The starting design was a 73-residue minibinder that met its target, a phage ABA sandwich domain-containing protein, through the first and third of its helices. All the poses and outcomes described here were computed by a structure prediction model; none was measured in the laboratory.

Target sequence: MSDRELIRLAAKAAGVNGPQVQGFDGMVIGNERDGHIFWNPLKDNGDALRLAVDLRMEVYHGEDEGAAVYASYTNPSRAAIAYMIEYYDDINNMGDPYAATRRAIVRAAAQIGENNGN

Starting design: MAFELVRRAHRLLFKVDKAKRKGSVTASNLEALEEILEEFDSLPPEYRELFSSVISQIEELIEYAREKLRRRQ

Structure prediction before any mutation:
Amino acid sequence: MSDRELIRLAAKAAGVNGPQVQGFDGMVIGNERDGHIFWNPLKDNGDALRLAVDLRMEVYHGEDEGAAVYASYTNPSRAAIAYMIEYYDDINNMGDPYAATRRAIVRAAAQIGENNGN
Amino acid sequence: MAFELVRRAHRLLFKVDKAKRKGSVTASNLEALEEILEEFDSLPPEYRELFSSVISQIEELIEYAREKLRRRQ
Repeated sequence: MSDRELIRLAAKAAGVNGPQVQGFDGMVIGNERDGHIFWNPLKDNGDALRLAVDLRMEVYHGEDEGAAVYASYTNPSRAAIAYMIEYYDDINNMGDPYAATRRAIVRAAAQIGENNGN
Repeated sequence: MAFELVRRAHRLLFKVDKAKRKGSVTASNLEALEEILEEFDSLPPEYRELFSSVISQIEELIEYAREKLRRRQ
């Protein structure tokens, strides 16, 4: 699944609305009167943190130096569960623990957005 | 309580996923996966549907661990 599709599905889970424009994987939010805001939780720590908080995700790094993180979502009332592990040294993360954490959050949110289907 | 089972499952998946990446999955890992799967199997059927994704992830790791440990004969 592409980063563009991951972000689209994560936006669906979070209720973030806006187009995806050529050359930018994220969402463009706002209008010409209020200005435009770029939303990309794979690249922006604030966007990722807000996504995790809004969806009430667990983010767990473990107790060892294991160089991995998972993000999870559990909500019985929405019949939705997600668990996504990311390794810091995965090619997508390039050894960056912040990139791995953002990617775990986005992948878990994307799973929720895909399951919402509606 | 059902939330706690899922949280325990995610923590176990995390432990075993890391072991899998290192090629170091153990018999103890497999036992833990089988034990937690039994806990899910004891839930009412409607919970099994709700938790089908985590159950599938556990089952996938069980199959991986069984094959990996079999090859170490």

Helix 1 of the binder supplied most of the modelled interface, lying against the target's strands. F14 sat at its center, against the target's Y60, H61, A68, V69, Y70 and I85. One turn earlier, R11 formed a salt bridge with the target's E58 and also met Y60 and Y70, while R7 paired with E58 as well. H10 and L13 rested on the target's Y83. Toward the end of the helix, D17, K18 and R21 worked around Y87, with K18 paired to D64 and R21 to D89. At the other end, F3 touched T74 and P76. Helix 3 added L50, against P76 and A79, and F51, against I81. This design was the first incumbent.

The first variant carried R11Q and F51L, and it came out far behind the incumbent in the prediction. R11 had held the salt bridge with the target's E58, along with a hydrogen bond to Y70; F51, on helix 3, had rested on I81. No trustworthy placement was predicted for the variant, so its new contacts are unknown. Glutamine is polar but uncharged and cannot form a salt bridge with E58, which may be part of the reason. The incumbent stayed.

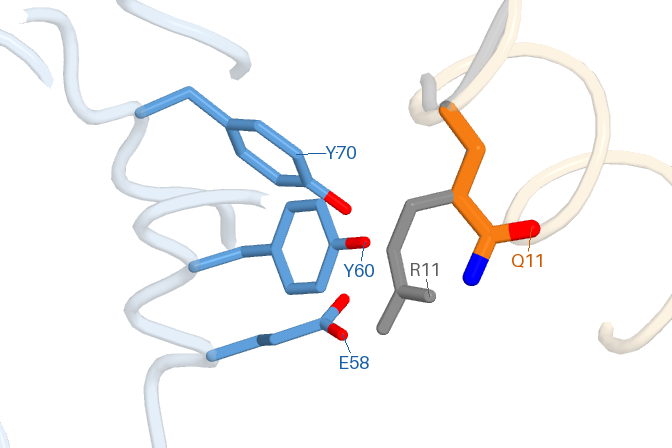
R11Q, with the old side chain in gray, the new one in orange and the target's E58, Y60 and Y70 in blue, the variant laid onto the starting design's pose. In every panel, a dashed line is a polar contact in that particular model; the text goes by what most predictions agree on, which may be fewer bonds.

The next variant combined H10A, R11M and F51M. In the prediction it, too, came out far behind. H10 had packed against the target's Y70 and Y83, next to R11 on helix 1, and F51 had covered I81 from helix 3. The model did not settle on a reliable pose. Methionine has no charge to offer E58, a likely cost, though three changes came together and none can be singled out. The incumbent was kept.

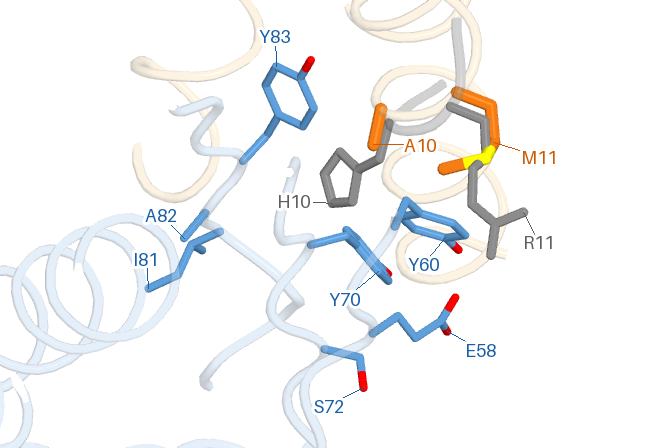
H10A and R11M, near the target's E58, Y60, Y70 and Y83.

R11E and F14L followed as a pair, and again the variant came out far behind in the prediction. Both residues sit mid-helix on the binder's main face: R11 beside the target's E58, F14 in the greasy patch formed by residues such as A68, V69 and I85. The new arrangement could not be modelled with confidence. Glutamate at position 11 would bring a negative charge toward the negative E58, which probably counted against it. The incumbent was unchanged.

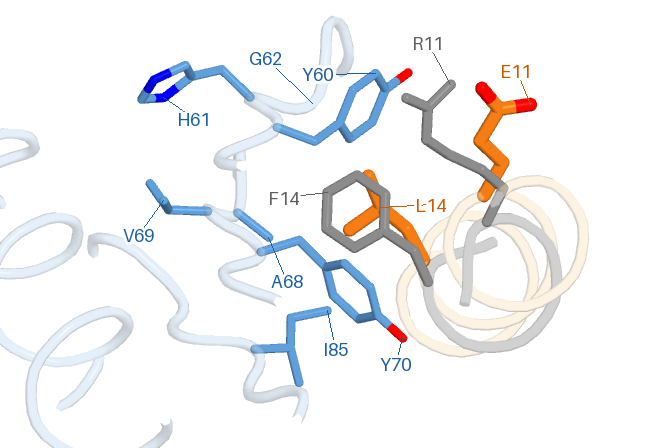
F14L and R11E, near the target's Y60, A68, V69, Y70 and I85.

Another variant brought F3W, L50I and S53R together, and this one came out ahead in the prediction. Near the start of helix 1, F3 had touched the target's T74 and P76; W3 reached T74, N75, P76, A79 and I81. On helix 3, I50 kept A79 but let go of P76, and R53 packed against Q111, where S53 had only grazed I81. R7 lost its salt bridge with E58 along the way. Tryptophan's larger aromatic surface plausibly helped, but the three changes were not separated. This variant became the incumbent, with W3, I50 and R53 carried forward.

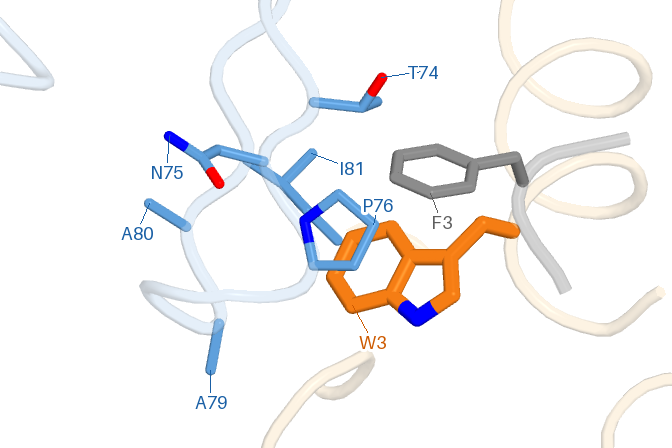
F3W, near the target's T74, N75, P76, A79 and I81.

With that background, R11H and F14L were introduced together, and the variant came out far behind in the prediction. R11 still held its salt bridge with the target's E58, and F14 still filled the patch around A68, V69 and Y70. Neither replacement could be placed reliably. Leucine is greasy but smaller than phenylalanine and has no ring, so it may have left that patch less well filled. The incumbent held.

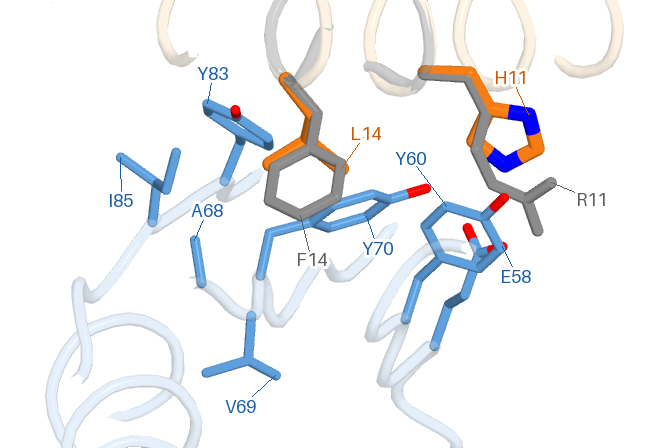
F14L and R11H, near the target's E58, Y60, V69, Y70 and I85, the variant laid onto the earlier design's pose.

F14R and D17E came next, and the prediction put the variant far behind. F14 was the binder's central greasy contact; D17, one turn further along, made a hydrogen bond to the target's Y83, while its backbone made another to Y87. The model gave no dependable pose. An arginine at position 14 would set a positive charge among A68, V69 and I85, a poor match for nonpolar neighbors and a likely reason for the drop. The incumbent did not change.

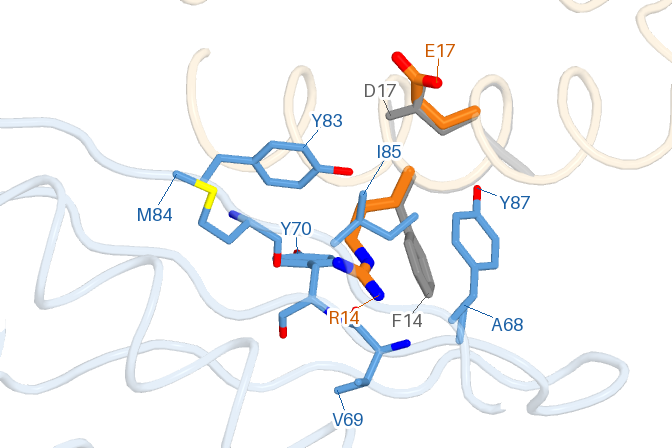
F14R and D17E, near the target's V69, Y70, Y83, I85 and Y87, the variant laid onto the earlier design's pose.

The variant with D17H, I50L and R53P also came out far behind in the prediction. D17 had its hydrogen bonds at the target's Y83 and Y87, I50 rested on A79, and R53 lay against Q111. None of the three new side chains had a confident position. Proline disrupts helices, and position 53 lies within helix 3, so R53P is a reasonable suspect, although the other two changes cannot be cleared. The incumbent remained in place.

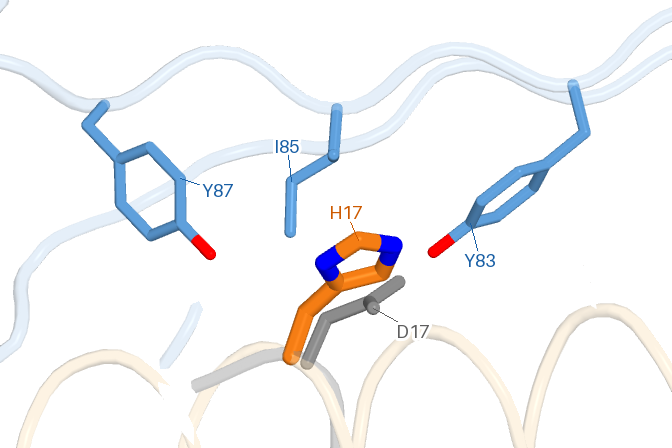
D17H, near the target's Y83, I85 and Y87.

Then H10R, R21A and Q57R were made together, and the variant came out far behind in the prediction. H10 had nestled against the target's Y70, S72 and Y83. R21, near the end of helix 1, packed on Y87 and paired with D89, while Q57 on helix 3 just brushed Y83. The variant's pose was too uncertain to read. Alanine is small and uncharged, so it would give up the pairing with D89, one possible reason among several. The incumbent stood.

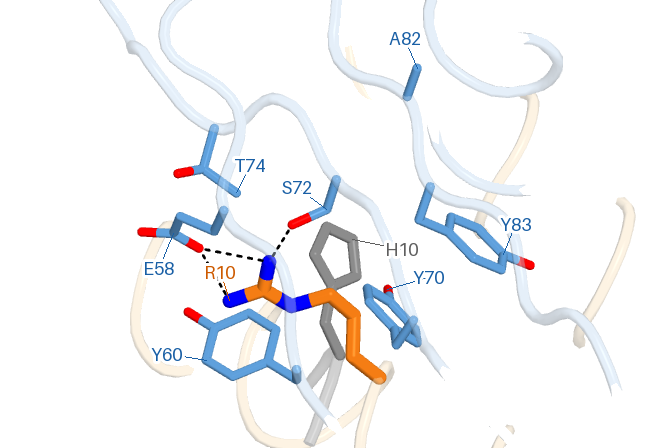
H10R, near the target's E58, Y70, S72 and Y83.

W3F, D17E and K18F made up the following variant, which came out far behind in the prediction. This time the pose was confident. F3 kept the target's T74, N75, P76 and I81 but lost A79, as might be expected of a smaller aromatic ring. E17 kept a hydrogen bond to Y83 and packed on I85, but the backbone bond to Y87 was gone. F18 gave up the salt bridge with D64 and lay on E65, A68 and Y87 instead. So many contacts survived that they do not explain the size of the drop. The incumbent was retained.

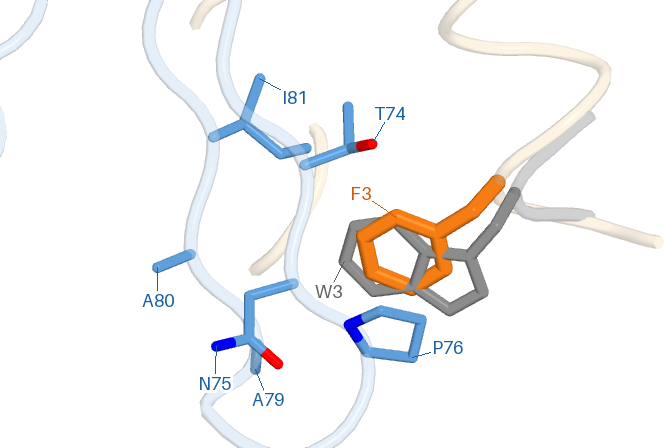
W3F, near the target's T74, N75, P76, A79 and I81.

A variant with R7L, F14M and I50L came out far behind in the prediction. R7 had only light contact with the target's T74 in the incumbent, and I50 touched A79; F14 carried much more, from Y60 across to I85. No pose emerged that could be relied on. Methionine is greasy and flexible but not aromatic, and may be a weaker partner for this patch and its tyrosines. The incumbent went on unchanged.

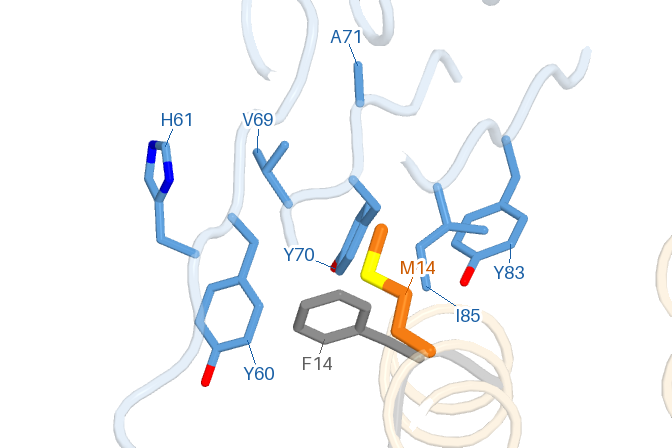
F14M, near the target's Y60, V69, Y70 and I85, the variant laid onto the earlier design's pose.

H10I, L13T and R21H were changed together, and the variant came out level with the incumbent in the prediction. I10 still packed on the target's Y70 and Y83, without S72. T13 hardly met Y83, where L13 had packed, but V54 on helix 3 now leaned on that tyrosine. H21 stayed on Y87 without the salt bridge to D89, while D17 gained contact with I85 and a hydrogen bond to Y87. F14 lost its backbone bond to Y83. Gains and losses may simply have offset each other. Being no better, the variant was not carried forward.

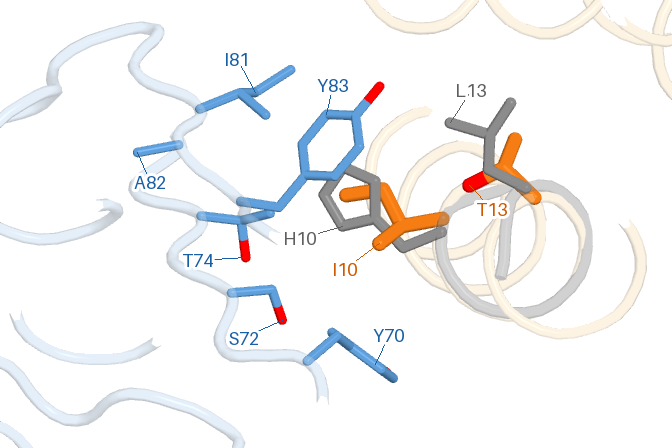
H10I and L13T, near the target's Y70, S72, I81 and Y83.

The variant with R7E, R11Q and R53F came out far behind in the prediction. Of the three arginines, R11 had the strongest role, in its salt bridge with the target's E58; R53 lay on Q111 and R7 merely skimmed T74. The model offered no credible placement. Together the changes remove three positive charges and add a negative one near E58, which probably hurt. The incumbent was untouched.

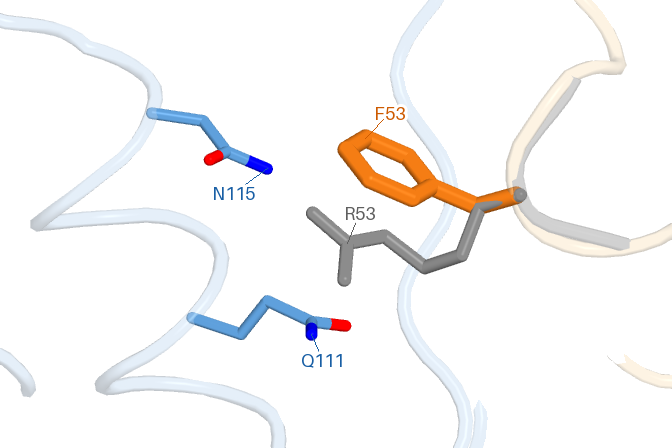
R53F, near the target's Q111 and N115, the variant laid onto the earlier design's pose.

With L13Y and Q57M, the variant came out far behind in the prediction. Both positions border the target's Y83: L13 packed on it from helix 1, and Q57 touched it lightly from helix 3. The pose could not be trusted. Tyrosine is bulkier than leucine and may have been too large for the space, though Q57M could equally have mattered. The incumbent kept its place.

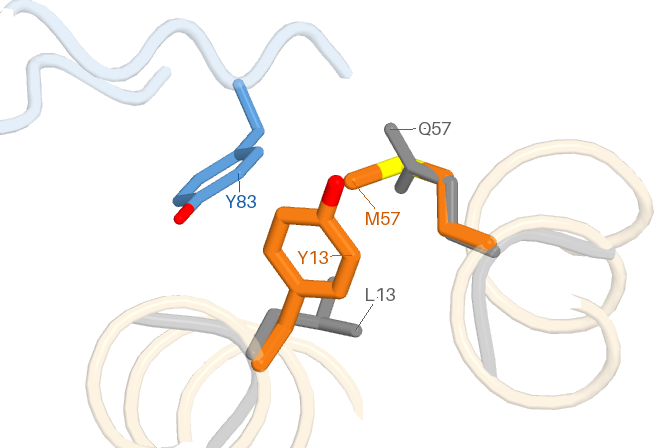
L13Y and Q57M, near the target's Y83, the variant laid onto the earlier design's pose.

R11Q and R53K then came as a pair, and the variant came out behind in the prediction, plainly though not by the widest margin. Its pose was confident. Q11 kept a hydrogen bond to the target's Y70 and packed on it, but lost the salt bridge with E58 and the contact with Y60. R7 took over the pairing with E58, and F14 gained G62. K53 still lay against Q111. Glutamine's lack of charge probably cost something that R7 did not fully repay. The incumbent continued.

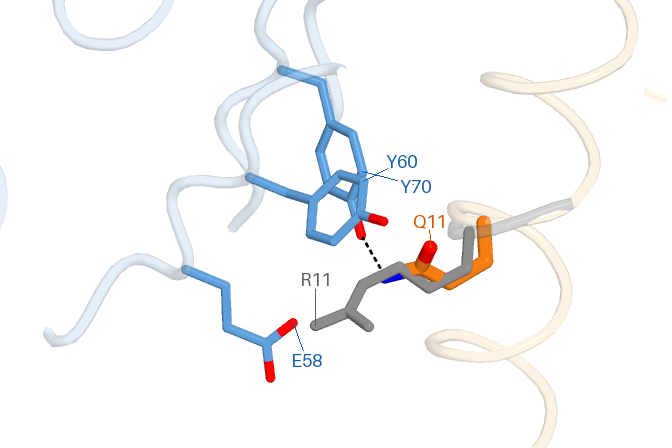
R11Q, near the target's E58, Y60 and Y70.

H10I and K18V formed the next variant, which came out ahead in the prediction. I10 held the same neighbors as H10: the target's Y70, S72 and Y83. V18 gave up the salt bridge with D64 and the contact with A68, but it kept its backbone bond to Y87 and packed on that ring. D17 gained I85 and a hydrogen bond to Y87, while F14 traded H61 for G62. Isoleucine and valine, both greasy, may suit these tyrosines, but the changes were not tested apart. The variant became the incumbent, now with I10 and V18.

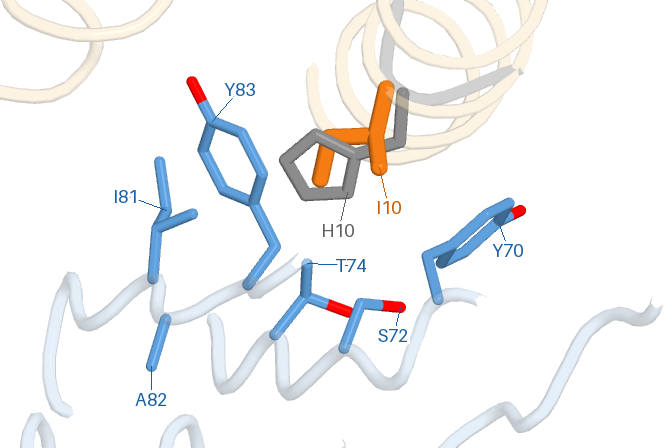
H10I, near the target's Y70, S72, I81 and Y83.

D17S, R21H and Q57D were next, and the variant came out about even with the incumbent in the prediction. S17 kept only the backbone bond to the target's Y87, losing the side chain's contact with I85. H21 stayed on Y87 and swapped the salt bridge with D89 for a hydrogen bond. D57 kept the hydrogen bond to Y83 but no longer packed on it. F14 regained H61, while W3 lost N75, I10 lost S72 and V18 lost its backbone bond. Histidine's polar ring may have made up for part of what was lost. The incumbent stayed as it was.

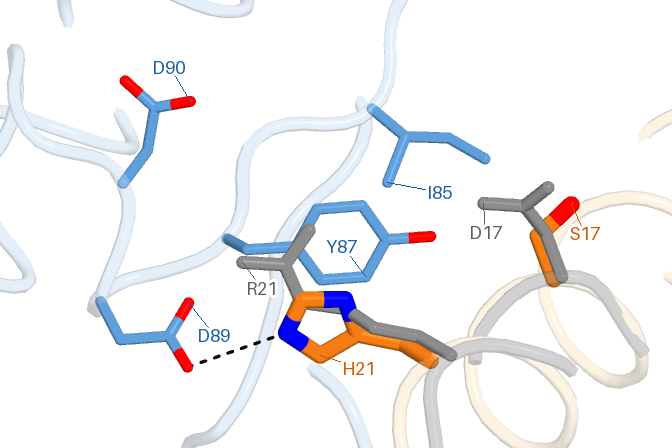
R21H and D17S, near the target's I85, Y87 and D89.

R21L and Q57H were paired in a variant that came out far behind in the prediction. L21 still packed on the target's Y87 but had nothing polar to offer D89. H57 kept its hydrogen bond to Y83 without the packing. Elsewhere W3 lost N75, R11 its hydrogen bond to Y70, and D17 its backbone bond to Y87, while F14 gained H61. Losing the polar partner for D89 probably hurt, though Q57H blurs the picture. The incumbent was preserved.

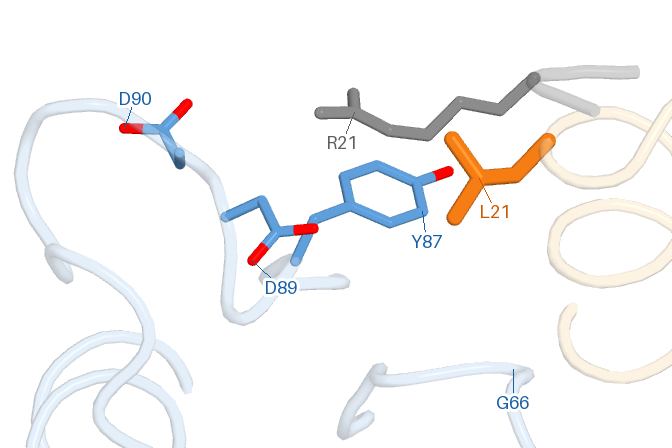
R21L, near the target's G66, Y87 and D89.

V6A, R21H and Q57D came together, and the variant came out about level in the prediction. V6 had only skimmed the target's T74 and I81, and A6 still brushed I81. H21 again packed on Y87 with a hydrogen bond to D89, and D57 again kept its bond to Y83 but not the packing. The backbones of R53 and V54 gained hydrogen bonds to Y83. A smaller side chain at position 6 probably cost little because so little rested on it. The incumbent remained.

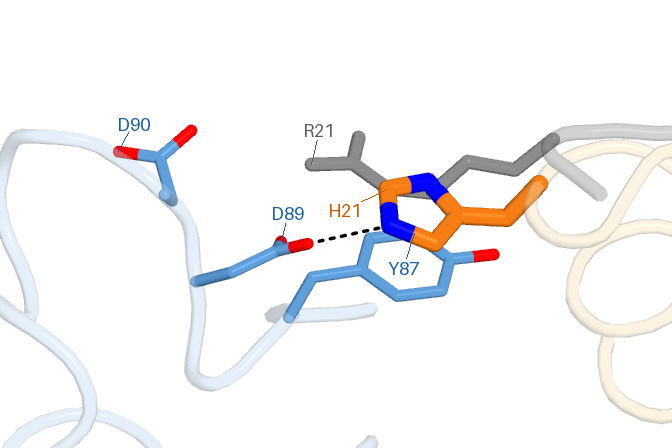
R21H in the variant with V6A and Q57D, near the target's Y87 and D89.

The variant with V6A, L13V and R21H came out ahead in the prediction. A6 and H21 behaved as they had just before: light contact with the target's I81, and packing on Y87 with a hydrogen bond to D89. V13 only grazed Y83 and I85, where L13 had packed on Y83, and R53 regained Q111. Compared with the previous variant, this one had L13V and kept Q57, so either difference could account for the better result. Valine's smaller size may have eased the fit at position 13. This variant became the incumbent.

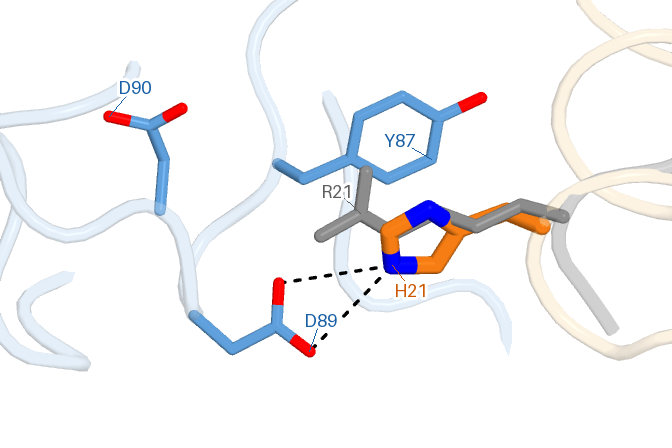
R21H in the variant with V6A and L13V, near the target's Y87 and D89.

That incumbent was the best design overall, and it came out far ahead of the starting design in the prediction, with a confident interface. It differs from the start by F3W, V6A, H10I, L13V, K18V, R21H, L50I and S53R.

Final design: MAWELARRAIRLVFKVDVAKHKGSVTASNLEALEEILEEFDSLPPEYREIFSRVISQIEELIEYAREKLRRRQ

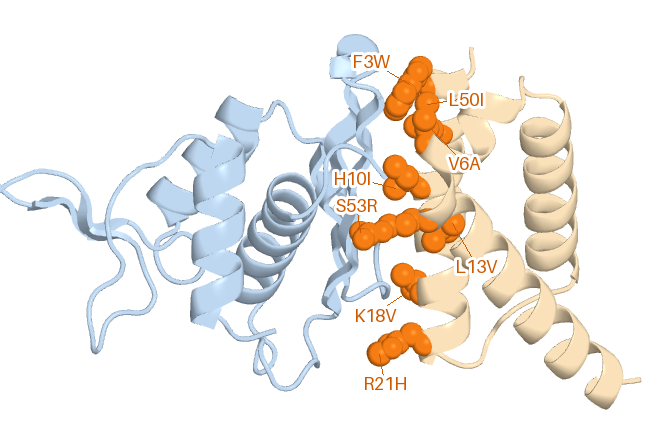
The whole final complex, with the target in pale blue, the binder in pale orange and the side chains that differ from the start as orange spheres.

For this target, the predictions favor a binder whose first helix carries a greasy, aromatic-rich face with a few well-placed polar groups. Position 14 wants phenylalanine, against the target's Y60, A68, V69, Y70 and I85; leucine, methionine and arginine there all sat in variants that fell far behind. Position 11 wants arginine, for E58, Y60 and Y70; every replacement came out behind, even when R7 took up the pairing with E58. Because companions were always present, both lessons are strong patterns, not isolated proofs.

Position 3 favors tryptophan over phenylalanine, judging by the combinations in which each appeared. Isoleucine suits position 10, beside Y70 and Y83, whereas alanine and arginine appeared only in failing sets. Position 13 seems to want something modest in size: valine was in the best design, threonine in a level one and tyrosine in a poor one. Valine at 18 did well without a salt bridge to D64, so that charge looks dispensable.

At position 21, a side chain that both covers Y87 and offers D89 a polar partner is favored. Arginine and histidine do this, while alanine and leucine were in variants that fell far behind. Position 17 tolerated serine, but glutamate and histidine appeared only in losing company.

On helix 3, the predictions favor keeping F51 against I81, I50 against A79, R53 against Q111 and Q57 at Y83, though the evidence is thinner there. Aspartate at 57 was tolerated. What to avoid is clearer: proline within that helix, charge in the pocket around F14, a negative residue facing E58, and added bulk beside Y83.